# Substitutions in a nanobody against a DUF4174 domain

A helical glutamate, approached by hydrophobic, polar and positively charged side chains of the binder, is the most distinctive residue of this site. The target is a DUF4174 domain-containing protein from Alphaproteobacteria, possibly one domain of it, and the binder is a 112-residue nanobody. Every structure and binding effect described here is predicted by computation, not measured.

Target sequence: MRAMGLAVAAMMLAALPAQAGMERFTWANRPLVVLAPDADHPALGEQRAIAEAHAAGFRERDMVVVTLAGDGPVRVDGEPARDVDPAALRARFGVAHDAFRALLVGKDGTVKLSRGESIAADTLFRTIDAMPMRQREMREQGDG

Starting nanobody: EVQLVESGGGLVQAGGSLRLSCVASGITISGNIMAWYRQPPGNERDWVATIVDGYGVPADSVKGRFTVSRDNAKNTLYLQMNSLEPEDTATYYCWDRKYKIWGQGTLVTVSS

Numbering is sequential along each chain and follows no antibody scheme. The glutamate is target E46, in a helical stretch from P42 to H54 that follows a loop containing D40. Each variant is made from the running best and compared with it.

## Y55L

Binder Y55, in CDR2, rests against target E52 and A53. With leucine there, the variant ranks far lower. It has no reliable placement on the target, so hydrophobicity alone seems insufficient to replace the ring.

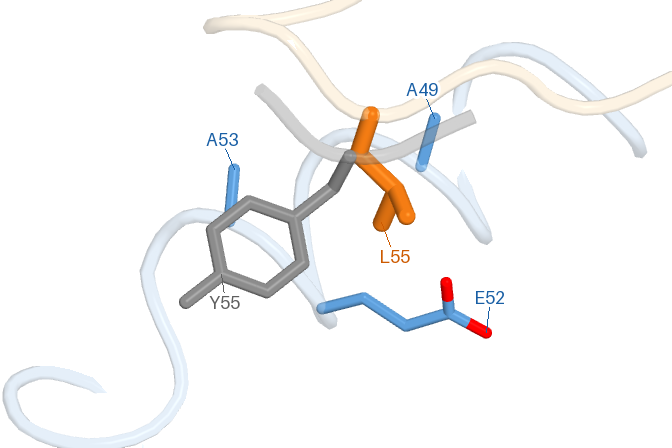
Y55L beside target A49, E52 and A53, with the old side chain gray, the new one orange and target residues blue. In every panel, a dashed line is a polar contact in that particular model; the discussion ignores those that don't recur across predictions.

## T28N + Y55K

Binder T28, in CDR1, has no persistent target contact, while Y55 meets target E52 and A53. This pair ranks far lower. Lysine could in principle pair with target E52, but no dependable complex emerges, and the two substitutions cannot be separated.

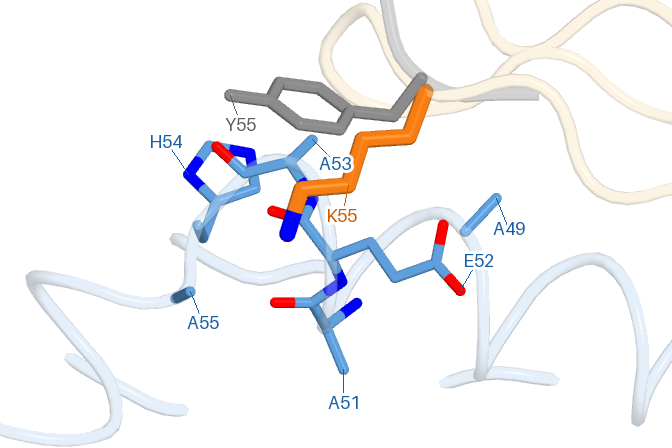
Y55K near target A49, E52, A53 and H54, with the variant laid onto the earlier design's pose.

## Y55R

Arginine replaces the same tyrosine over target E52 and A53. The result ranks far lower, with an uncertain binding mode. A flexible, charged side chain may cover this surface poorly despite the nearby glutamate.

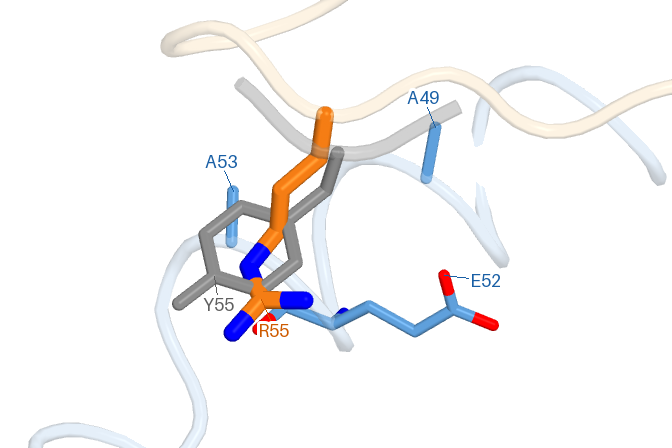
Y55R with target A49, E52 and A53.

## R97I

Binder R97, in CDR3, lies against target E46 and forms salt bridges with it and target E117. Isoleucine here ranks far lower. The nanobody loses its defined position, plausibly because a hydrocarbon cannot compensate those carboxylates.

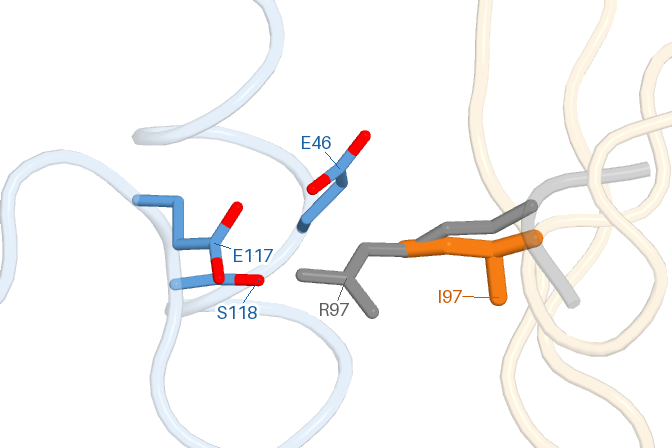
R97I with target E46, E117 and S118.

## Y55F + R97Y

Binder Y55, over target E52 and A53, loses its hydroxyl, and R97, the partner of target E46 and E117, becomes aromatic. The combination ranks far lower and yields no trustworthy complex. The lost charge is a likely cause, as with R97I, though this pair does not isolate it.

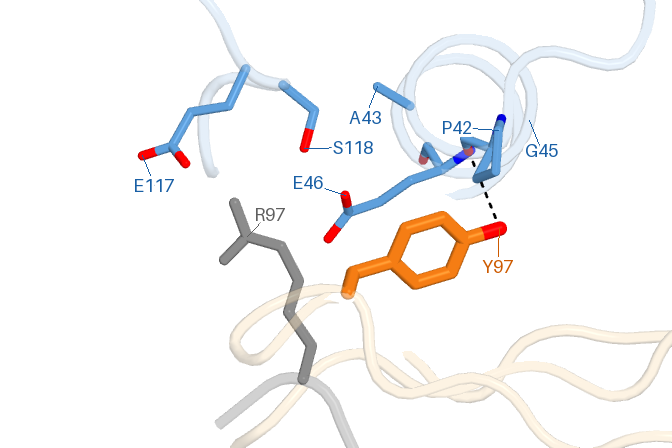
R97Y with target P42, E46, E117 and S118.

## V52L + V57S

In CDR2, binder V52 sits against target A49, I50 and A53, and V57 against target R48 and A49. Replacing both gives a far lower rank and no settled pose. Leucine may crowd the helix, or serine may give up useful nonpolar contact.

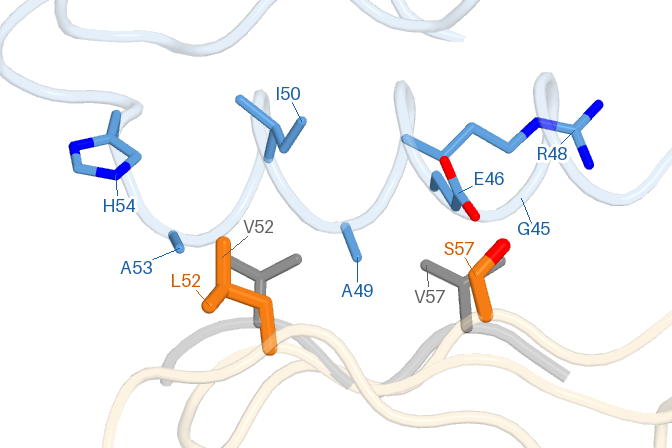
V52L + V57S along target G45, R48, A49, I50 and A53.

## I33F

Binder I33, in CDR1, touches target E46 and I50. The phenylalanine variant ranks far lower. It cannot be placed with confidence, suggesting that a rigid ring fits this spot poorly.

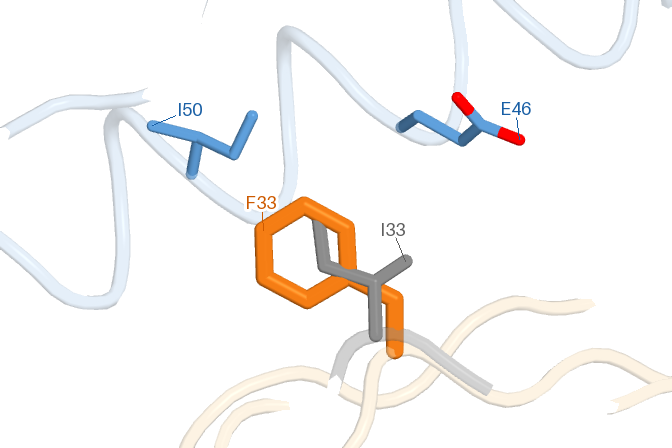
I33F with target E46 and I50.

## Y55F + A59S

Binder Y55 covers target E52 and A53, and A59, also in CDR2, adjoins target D40. This variant ranks about level, and neither substitution is kept. Both new residues preserve those contacts, so the tyrosine hydroxyl appears dispensable, which strengthens the suspicion of R97Y in the earlier pair.

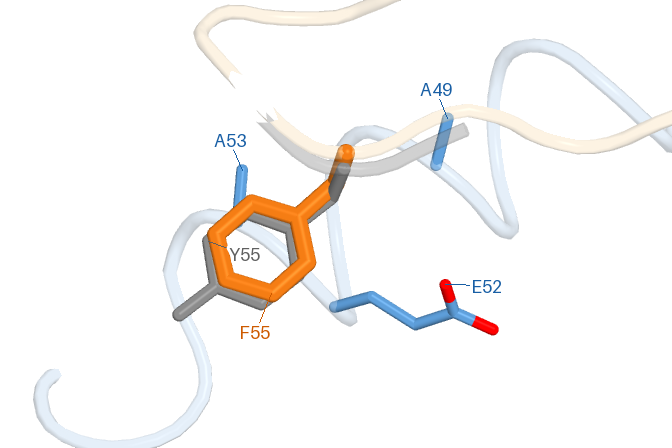
Y55F with target A49, E52 and A53.

## I33V + W95Y

Binder I33 meets target E46 and I50, while W95, in CDR3, only grazes target E46. Shrinking both ranks far lower. No reliable arrangement remains; either substitution could weaken packing around the glutamate or alter the nanobody's own loops.

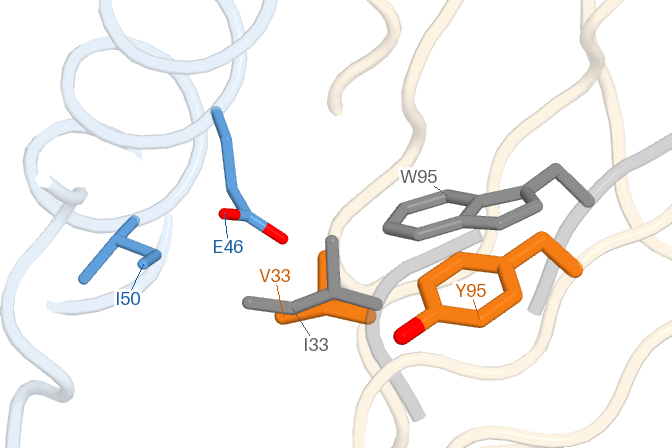
I33V + W95Y with target E46 and I50.

## D53E + R97K

Binder D53, in CDR2, just brushes target A53 and H54, and R97 bridges target E46 and E117. With both charges conserved, the variant ranks higher and becomes the running best. Binder E53 now rests against target A53, K97 keeps only the salt bridge to target E46, and framework D60 gains contact with target A39. Glutamate's longer reach may help, although credit cannot be divided. The bridge to target E117 seems expendable.

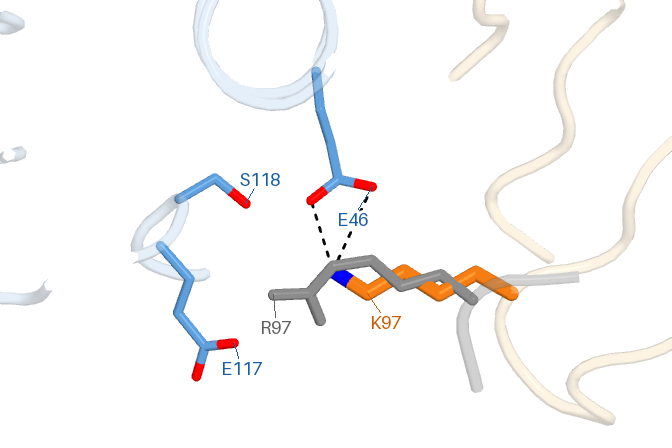
R97K with target E46, E117 and S118.

## Y55R + K97Y

These substitutions remove the binder's ring over target E52 and A53 and its lysine paired with target E46. Together they rank far lower. The pose is undefined, consistent with earlier variants carrying either new residue.

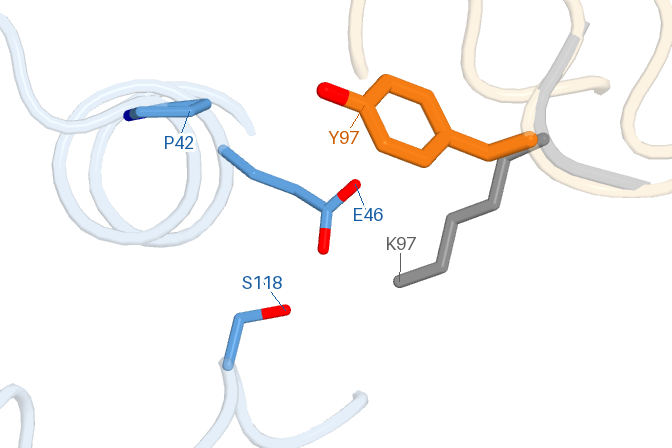
K97Y near target P42, E46 and S118, with the variant laid onto the earlier design's pose.

## E53Y

Binder E53 leans on target A53. Tyrosine in its place ranks lower. The larger residue only skims target A53 and H54, much as aspartate did, so a flexible chain of glutamate's length may fit better.

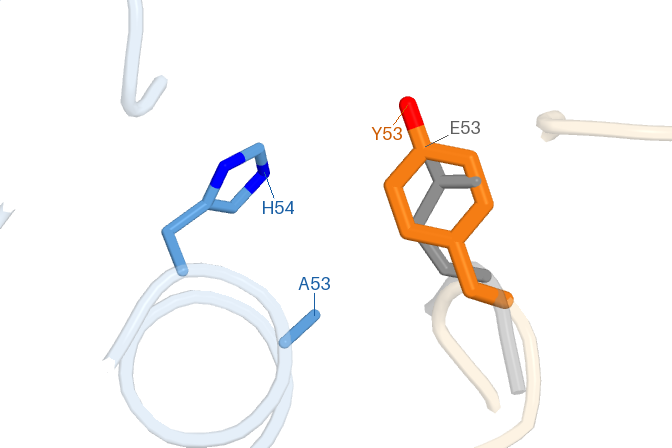
E53Y with target A53 and H54.

## N32D + Y99A

Neither binder N32, in CDR1, nor Y99, in CDR3, touches the target consistently. The double substitution ranks higher and is carried forward. The new residues also lack steady contacts. Elsewhere, binder K63 no longer lies near the like charge of target R48, and binder D60 loses target A39. Reduced repulsion may contribute, but direct contacts do not explain the gain.

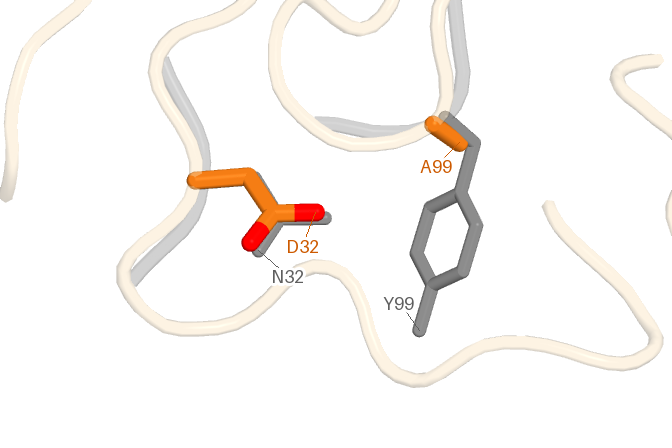
N32D + Y99A, with no target residue close enough to be drawn.

## Y55V

Binder Y55, still over target E52 and A53, becomes valine. This variant ranks higher and takes over as the running best. Valine retains both contacts, so a ring is unnecessary. Its compact, β-branched shape may suit the helix better than leucine, although leucine was tried in the starting background.

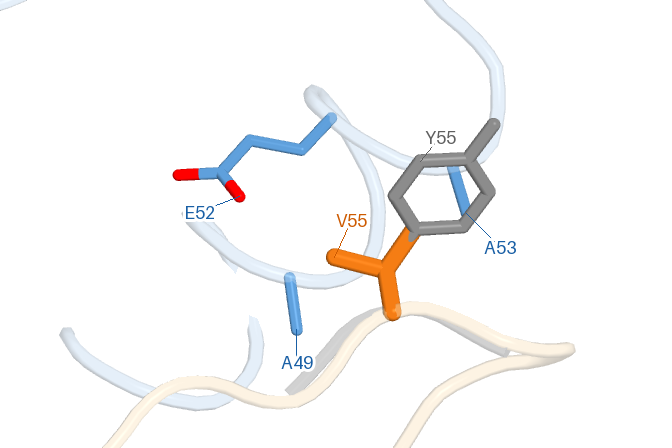
Y55V with target A49, E52 and A53.

## V55Y + A59H

Binder V55, against target E52 and A53, reverts to tyrosine, and A59, beside target D40, becomes histidine. The rank is far lower, with no dependable complex. The previous running best held its pose with Y55 and differs only at position 59, which implicates histidine, probably too bulky where alanine and serine fit.

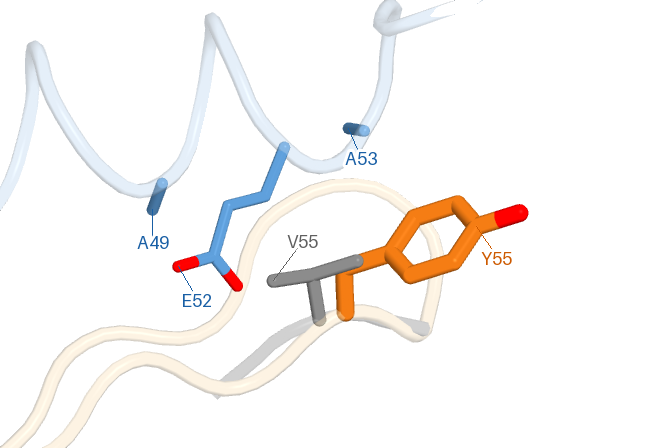
V55Y with target A49, E52 and A53.

## I33Y

Tyrosine replaces binder I33 against target E46 and I50. The variant ranks far lower. Both contacts survive, but binder E53 leaves target A53 and hydrogen-bonds to target H54. As with phenylalanine, the ring may fit poorly, here apparently shifting the neighboring interface.

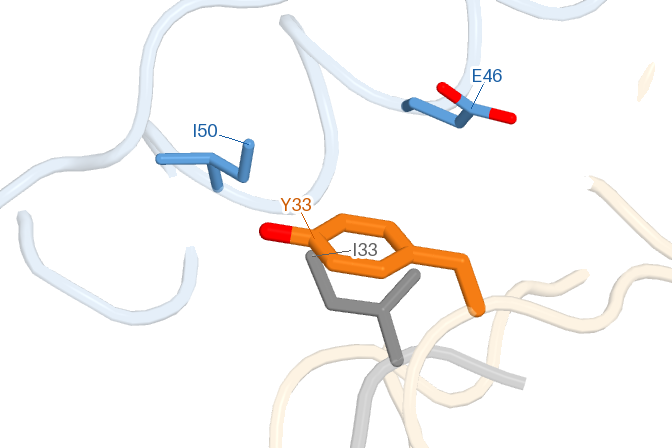
I33Y with target E46 and I50.

## T50L

Binder T50, in CDR2, abuts target E46. Leucine there ranks far lower. It touches target G45 as well as E46, and new hydrogen bonds join binder W47 to the target D40 backbone and binder E53 to target H54. However, binder I33 loses target I50, binder E53 loses target A53, and binder V57 loses target G45. The added bulk probably displaces the nanobody along the helix.

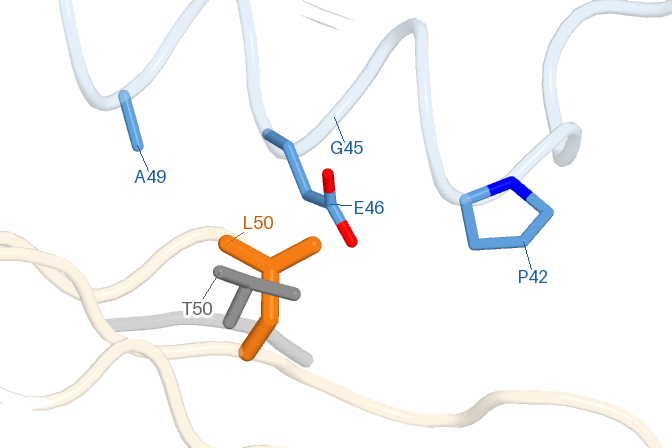
T50L with target P42, G45, E46 and A49.

## The resulting design

The overall best carries N32D + D53E + Y55V + R97K + Y99A. It ranks far higher than the start, and its interface is predicted with confidence.

Final nanobody: EVQLVESGGGLVQAGGSLRLSCVASGITISGDIMAWYRQPPGNERDWVATIVEGVGVPADSVKGRFTVSRDNAKNTLYLQMNSLEPEDTATYYCWDKKAKIWGQGTLVTVSS

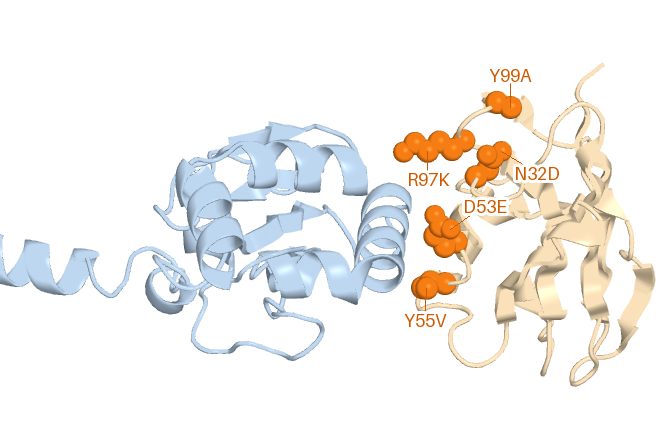
The final complex, with the target pale blue, the binder pale orange and side chains that differ from the start as orange spheres.

## What the target wants

The predictions favor a positive charge at binder position 97, opposite target E46. In the final design, lysine makes that salt bridge and also hydrogen-bonds to target S118. Around the same glutamate, isoleucine at binder position 33 and the small threonine at 50 outperform every replacement tried.

Along the target helix from G45 to A53, the models favor compact nonpolar side chains: binder V52, V55 and V57, with E53 reaching target A53. Valines 52 and 57 were tested only together. Near target D40, binder position 59 should stay small. Framework W47 covers target D40, P42 and G45, and framework D60 makes a backbone hydrogen bond with target D40 despite their like charges, though neither was varied.

The predictions disfavor an uncharged residue at binder position 97, rings at 33, 53 or 59, leucine at 50, and leucine or a long positive side chain at 55. Extra bulk and new hydrogen bonds do not appear to compensate for losing a close fit to the helix.